# Nanobody substitutions against a Streptomyces DUF4873 protein

The nanobody covers a patch of β-strands and adjoining loops on its target, a DUF4873 domain-containing protein from Streptomyces. The patch offers aromatic and small nonpolar side chains, scattered charges, and backbone groups free to form hydrogen bonds.

Target sequence: MGNTYRGWATVIADGTGTAVEADLYAIQEKGRLSAWHGSLHTGAGASRWAVRGKTLDLRLPNGRQGECVITKVFPETGRAEVTGNGPVPFGSEHER

Starting nanobody: EVQLVESGGGLVQPGGSLRLSCAASGFTFSSYHMAWYRQAPGKGRELVAGIDRGGLTAYADSVKGRFTISRDNAKNTLYLQMNSLRPEDTAVYYCAAQPDDDEGSGYSVKYWGQGTLVTVSS

Predicted complex (target, then binder):
Amino acid sequence: MGNTYRGWATVIADGTGTAVEADLYAIQEKGRLSAWHGSLHTGAGASRWAVRGKTLDLRLPNGRQGECVITKVFPETGRAEVTGNGPVPFGSEHER
Amino acid sequence: EVQLVESGGGLVQPGGSLRLSCAASGFTFSSYHMAWYRQAPGKGRELVAGIDRGGLTAYADSVKGRFTISRDNAKNTLYLQMNSLRPEDTAVYYCAAQPDDDEGSGYSVKYWGQGTLVTVSS
């Protein structure tokens, strides 16, 4: 019953995949899937996908995938905050 | 006892190639997602490339097109082929093992290797 994911993932933006570290969590309400959120981190400095308002697909290991939008960018640390659009791509509900 | 042992690092000129290996023991290698991280002097550790247990890969933008991650589950070994090396690739490279998240446990890297130094300099 994991509501969190910490690990590497692939950002898919404009047809291009990039490895990132992801730290994600879901907010659940009774009987409803709710929003999911988190941060993506690259130590490589500037990333073309790290633009506020950009929509991207986030692929997790085992082929799980979710859509999200970048809400905030911290270019000096290589970090971006994201909010999910639609189903949570991690946790026991996704794979069972 | 779990071990991840990196090898293959060394001194190489810009434009050169190296192949890193990571020999794993003490756990079920084929069940883990694997990755290479690196840490340059004075910088934080950063993800270089990942490969899931089914073989799907991802690369940081800084190495895409130049580095290739692969795994051999029969040999319990993770590889990183590094081509067109640049001075900014100079770092200690670490092998990392991340458990499968199907069970809802923490998914952070569980095992780290000791690292192998790659120096790219003329």

Numbering runs sequentially along each chain and follows no antibody scheme. All structures and binding effects here come from computation, not experiment.

At the start, the binder's H33, L47 and D52 gather around target W8. Framework residues Y37, D61 and K64 hydrogen-bond to the target stretch from G17 to E21, while CDR3 reaches target Y5, R6, N62 and R64. Each round modifies the baseline, meaning the best design so far.

## 1. R53T and D102G

If R53T and D102G were made, would binding suffer? No, it is predicted to hold steady.

In CDR2, R53 only grazes target N62, whereas T53 hydrogen-bonds to it, and binder H33 also settles against N62. In CDR3, G102 gives up the aspartate's faint contact with target N62 and R64. The exchange brings no net advantage, so the baseline stays.

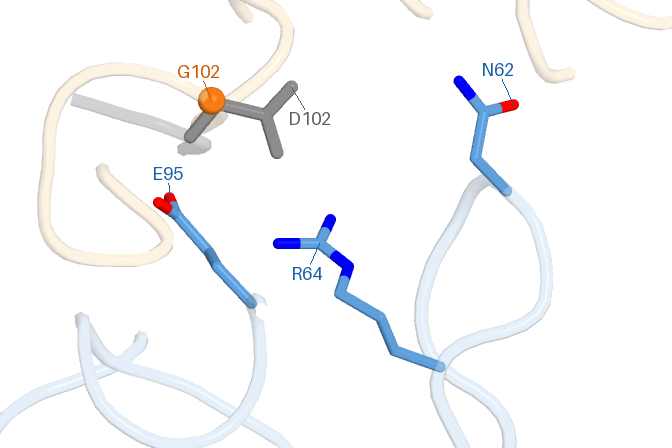
D102G, with the old side chain in gray, the new residue in orange, and target N62, R64 and E95 in blue. Here and below, any dashes link polar atoms that lie close in one sampled model; the text goes by what most predictions agree on, which may be fewer bonds.

## 2. D102G and Y107S

Would D102G with Y107S help or hurt the interaction? Neither, really, according to the prediction.

Y107 in CDR3 rests on target Y5, while the small serine merely brushes target R6. Position 102 remains marginal, and binder H33 again meets target N62. The ring at 107 appears dispensable in this setting. Neither substitution is kept.

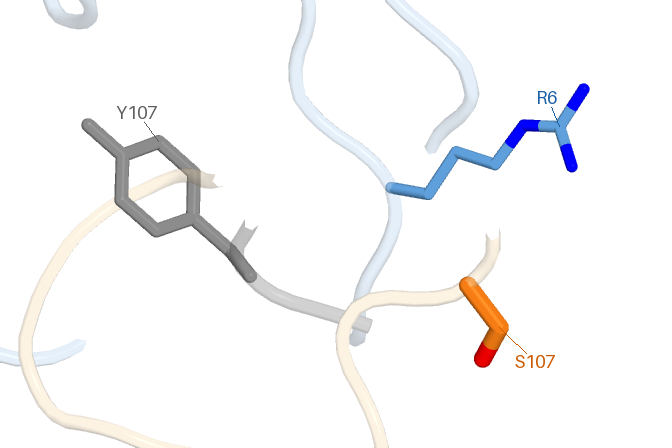
Y107S beside target R6, with the old binder laid onto the new pose.

## 3. E103S

Would E103S make the binder better? Probably not; predicted binding looks unchanged.

Neither glutamate nor serine at this CDR3 position holds a lasting contact with the target, which plausibly explains why removing the charge matters so little. Binder H33 picks up target N62, but the baseline remains the starting design.

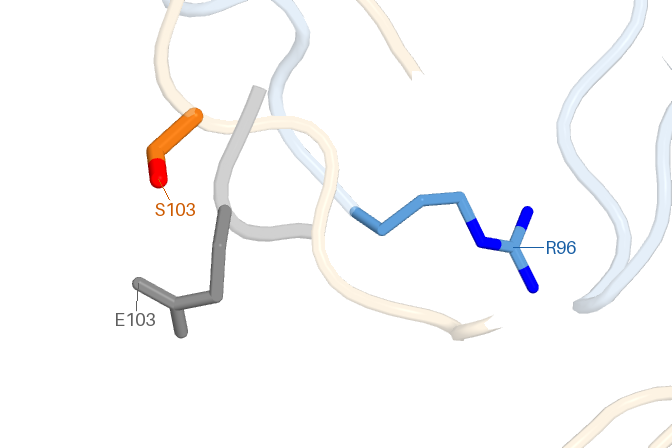
E103S, shown with target R96.

## 4. A58V and D101G

If A58V and D101G were made, would binding suffer? Yes, it is predicted to suffer badly.

A58 in CDR2 fits against target T10 and A19, and D101 in CDR3 forms a salt bridge with target R64. The variant cannot be placed reliably, so its contacts are unknown. Branched valine may fit awkwardly, and glycine removes a charge while loosening the loop. Either could be responsible, and both are dropped.

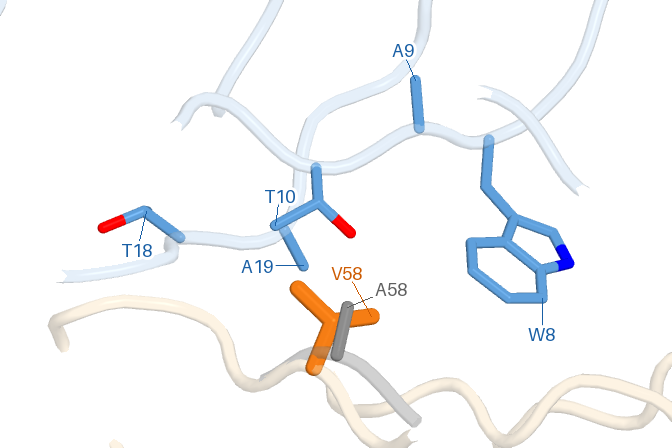
A58V among target W8, T10, T18 and A19.

## 5. Q98D, D100H and S108Y

Would Q98D, D100H and S108Y together help or hurt? They are predicted to hurt severely.

All three lie in CDR3. In the baseline, Q98 hydrogen-bonds to target Y5 and the backbone of W8, D100 bonds to target N62, and S108 pairs backbone to backbone with target R6. No dependable arrangement emerges for the variant. Disruption of this polar network is a reasonable guess, though no single substitution can be blamed. The baseline stands.

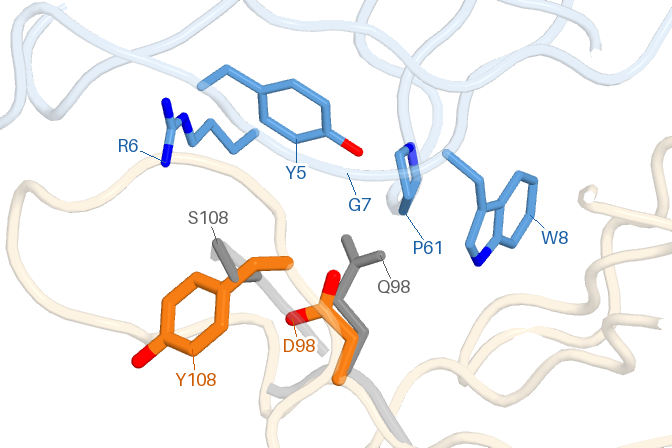
S108Y and Q98D near target Y5, R6, W8 and P61, with the variant laid onto the earlier design's pose.

## 6. Y107L

Would Y107L make the binder better? Probably not; computed binding is about the same.

Leucine trades the tyrosine's packing against target Y5 for glancing contact with target Y5 and R6. As in round 2, that packing seems to contribute little. The baseline keeps Y107.

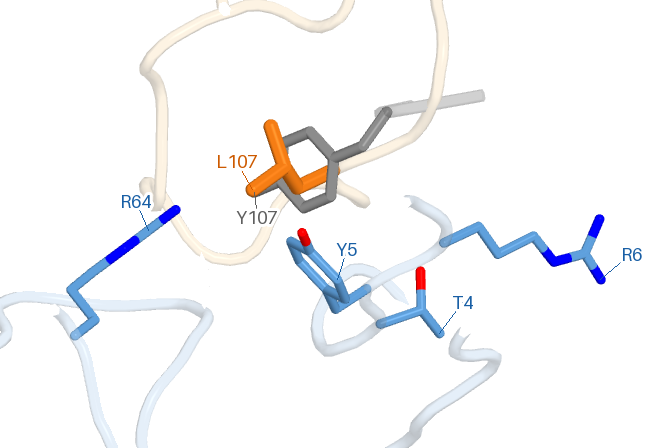
Y107L with target T4, Y5, R6 and R64.

## 7. D100I and S108T

If D100I and S108T were made, would binding suffer? Yes, it is expected to weaken.

Isoleucine cannot reproduce the hydrogen bond from D100 to target N62 and finds no stable partner. T108 still lies against target R6, but the backbone pairing made by S108 is gone. Either lost bond could account for the decline, and neither substitution is carried forward.

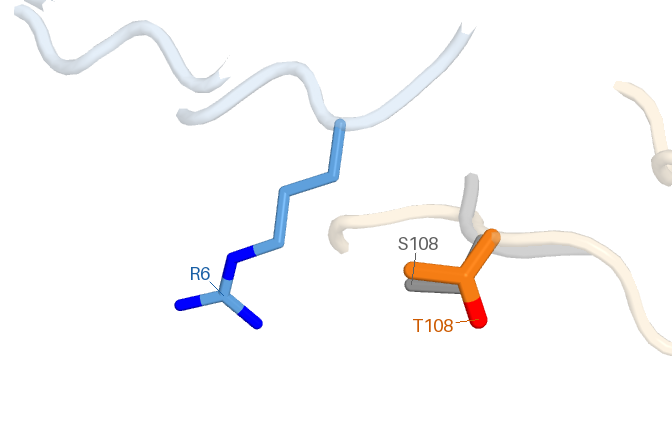
S108T next to target R6.

## 8. I51V and Q98L

Would I51V with Q98L help or hurt the interaction? Hurt, the prediction says.

Position 51 in CDR2 only skims target W8 with either side chain. L98 leans on W8 but lacks the amide through which glutamine bonds to target Y5 and the W8 backbone. Those bonds are the likelier loss, although Q98L is not tested alone. The baseline is unchanged.

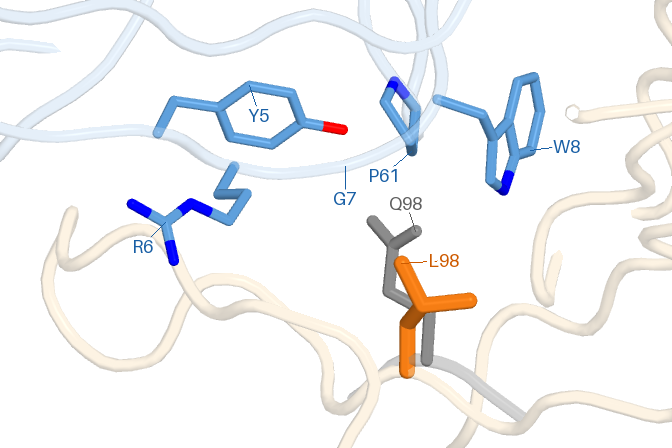
Q98L among target Y5, R6, G7, W8 and P61.

## 9. D102Y

Would D102Y make the binder better? Probably, yes: predicted binding improves.

Aspartate hovers at the edge of target N62 and R64, whereas tyrosine lies against target Y5. Since the variants with glycine here fare no differently from the start, the benefit probably comes from adding an aromatic surface rather than removing a charge. D102Y enters the baseline.

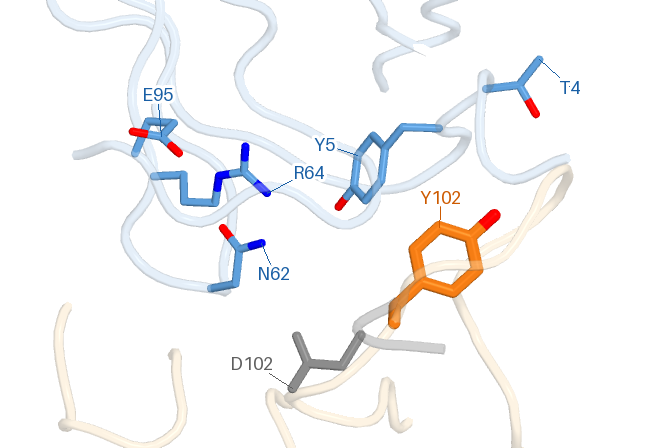
D102Y with target T4, Y5, N62 and R64.

## 10. I51W and E103Q

If I51W and E103Q were made, would binding suffer? Yes, modelled binding falls sharply.

The contacts do not explain this. Position 51 still skims target W8, and position 103 stays peripheral, brushing target G2 and G91 instead of G2 and S92. Position 51 usually points into a nanobody's core, so tryptophan might distort CDR2, but that is conjecture. Both substitutions are discarded.

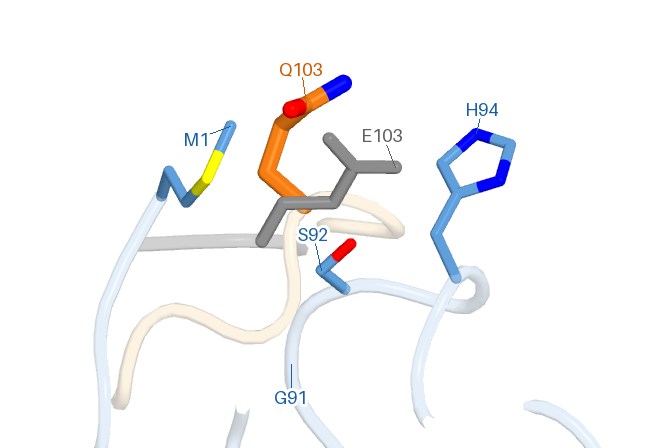
E103Q near target M1, G91, S92 and H94.

## 11. A35I and Y107W

Would A35I with Y107W help or hurt? The pair is predicted to help.

A35 in CDR1 touches target W8, and isoleucine offers that ring more nonpolar surface. In the current baseline, Y107 lies along target R6 and hydrogen-bonds to target E21; tryptophan keeps only the R6 contact. Binder H33 and A58 also gain contact with W8, and binder D61 bonds to target W49. A snugger fit around W8 may be the reason, though the two effects cannot be separated. Both substitutions join the baseline.

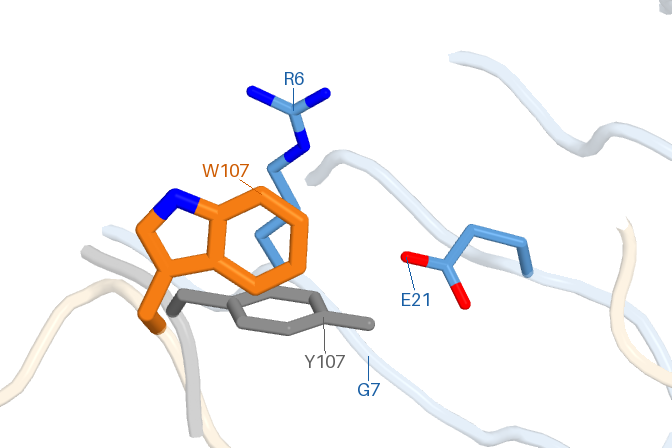
Y107W beside target R6, G7 and E21.

## 12. Y102G

Would Y102G make the binder better? Probably not; predicted binding looks far worse.

Glycine loses the ring's contact with target Y5. The binder also loses S108's packing against Y5, G106's backbone pairing with target R6, and D61's bond to target W49. Binder W107 now reaches Y5 without making up the deficit. This suggests that Y102 helps hold the surrounding loop in place, and it stays in the baseline.

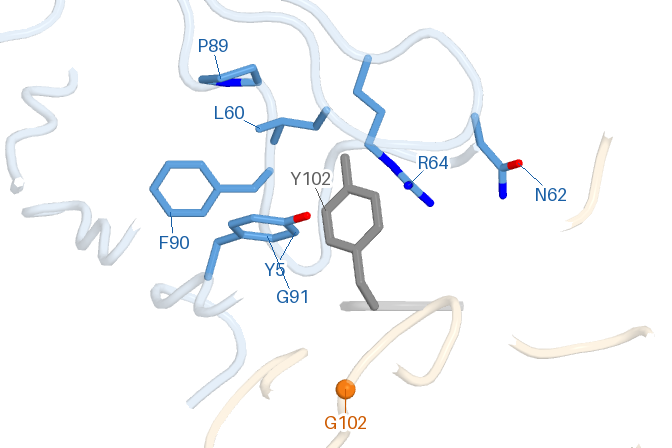
Y102G with target Y5, N62, R64 and F90 among the surrounding residues.

## 13. D52T, Y59V and W107E

If D52T, Y59V and W107E were made, would binding suffer? No, it is actually predicted to improve.

In CDR2, T52 keeps the aspartate's contact with target W8 and adds target P61. V59 preserves the backbone pairing with target A19, which needs no particular side chain. E107 lies along target R6 as tryptophan does and adds a salt bridge, though it sits near the like charge of target E21.

Binder H33 and A58 let go of W8, and binder K64 stops packing against target T18. The salt bridge and a less polar neighbor for W8 may outweigh these costs, but neither is isolated. All three substitutions pass into the baseline.

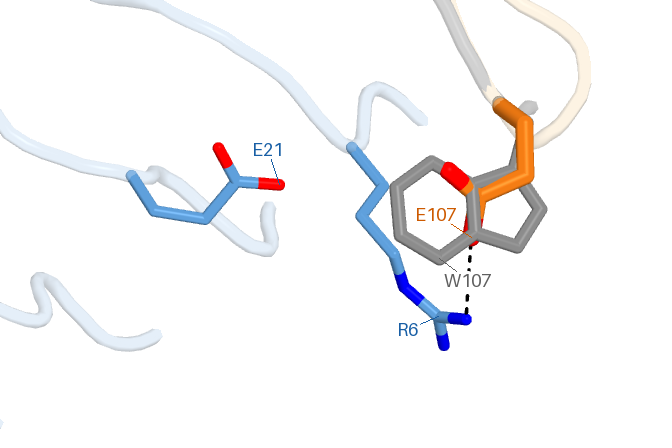
W107E with target R6 and E21.

## 14. I35L and T52S

Would I35L with T52S help or hurt? Hurt, and by a large predicted margin.

L35 still meets target W8, but S52, lacking threonine's methyl group, retains only target P61. The binder shifts: Q98 gains a bond to the W8 backbone and Y102 reaches P61, while D61 loses its bond to target W49, G106 its bond to target T4, and E107 its packing along target R6. Exact shape around W8 seems to matter, even between similar residues. The baseline keeps I35 and T52.

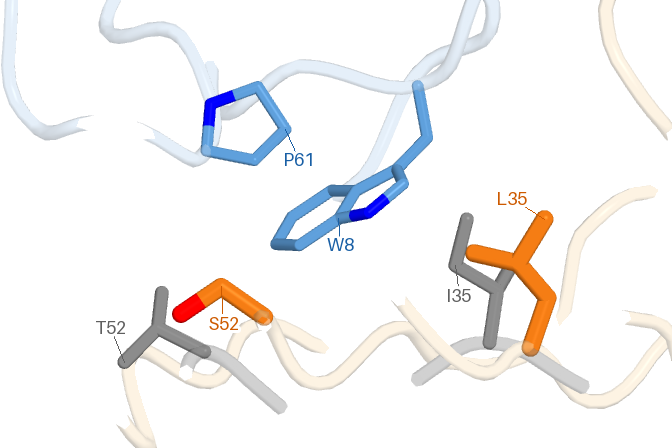
T52S and I35L beside target W8 and P61.

## 15. A58E

Would A58E make the binder better? Probably not; it looks unchanged in the prediction.

Glutamate keeps alanine's contacts with target T10 and A19, touches target G17, bonds to the backbone of target T18, and forms a salt bridge with target R59. The cost of desolvating and immobilizing a flexible, charged side chain may cancel these gains. A58 remains in the baseline.

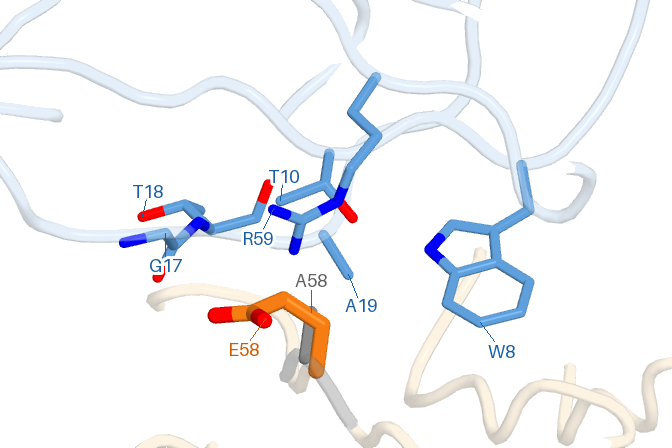
A58E among target T10, G17, T18, A19 and R59.

## 16. H33L

If H33L were made, would binding suffer? Yes, a steep loss is predicted.

Both side chains at this CDR1 position rest on target P61, so the differences appear elsewhere. Binder Q98 loses its bond to target Y5, and binder E107 no longer lies along target R6 or near target E21. A new contact between framework E46 and target G43 does not compensate. Histidine's flat, polar ring may help position CDR3, and the baseline retains it.

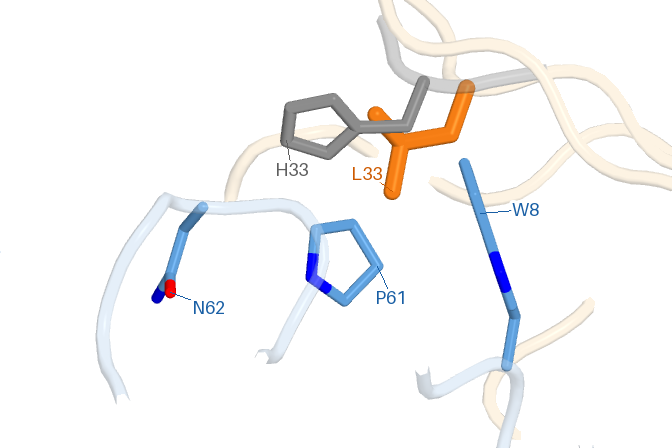
H33L near target W8, P61 and N62.

## 17. A58V, G104H and E107G

Would A58V, G104H and E107G together help or hurt? They are expected to hurt greatly.

V58 adds target W8 and T18 to alanine's contacts. In CDR3, however, H104 loses glycine's backbone pairing with target N3 and T4, perhaps because it cannot adopt the same conformation, and G107 gives up the salt bridge and packing with target R6. Binder G106 loses its bond to T4 and binder L47 leaves target E21, although binder H33 regains W8. A loosened CDR3 is a plausible cause, but valine at 58 also figures in round 4's decline. None is adopted.

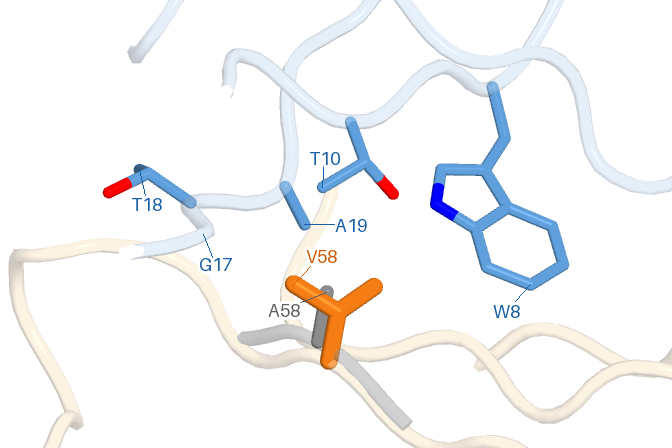
A58V with target W8, T10, G17, T18 and A19.

## What this target wants from a binder

The best design of the series comes from round 13 and carries A35I, D52T, Y59V, D102Y and Y107E relative to the start. It is predicted to bind far better than the starting nanobody, and its interface is modelled with confidence.

Final sequence: EVQLVESGGGLVQPGGSLRLSCAASGFTFSSYHMIWYRQAPGKGRELVAGITRGGLTAVADSVKGRFTISRDNAKNTLYLQMNSLRPEDTAVYYCAAQPDDYEGSGESVKYWGQGTLVTVSS

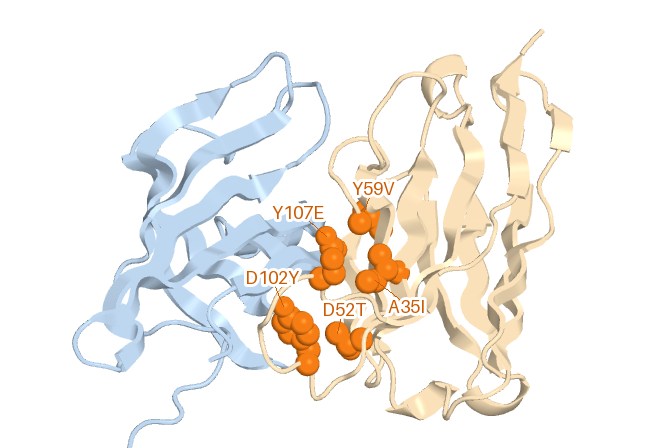
The whole final complex, with the target in pale blue, the binder in pale orange, and side chains that differ from the start as orange spheres.

The predictions favor a CDR3 that runs along the target from N3 to R6, making backbone hydrogen bonds through G104, G106 and S108. Target Y5 is best served by tyrosine at binder position 102, the clearest single gain, and a hydrogen-bonding glutamine at 98. Position 107 is more permissive, with glutamate supplying a charge partner for target R6.

Around target W8 and P61, they favor histidine at binder position 33 and the β-branched I35 and T52, though the latter two arrive alongside other substitutions. Along target G17 to E21, the binder uses polar Y37, D61 and K64, nonpolar L47, and the backbone of position 59. Alanine suffices at 58.

The predictions argue directly against leucine at 33 and against removing the ring at 102. From combined substitutions, they also caution against tryptophan at 51, valine at 58, pairing L35 with S52, and replacing Q98, D100, D101, G104 or S108. Extra contacts alone do not ensure better predicted binding; the favored designs combine a close fit around target Y5 and W8 with intact backbone pairing.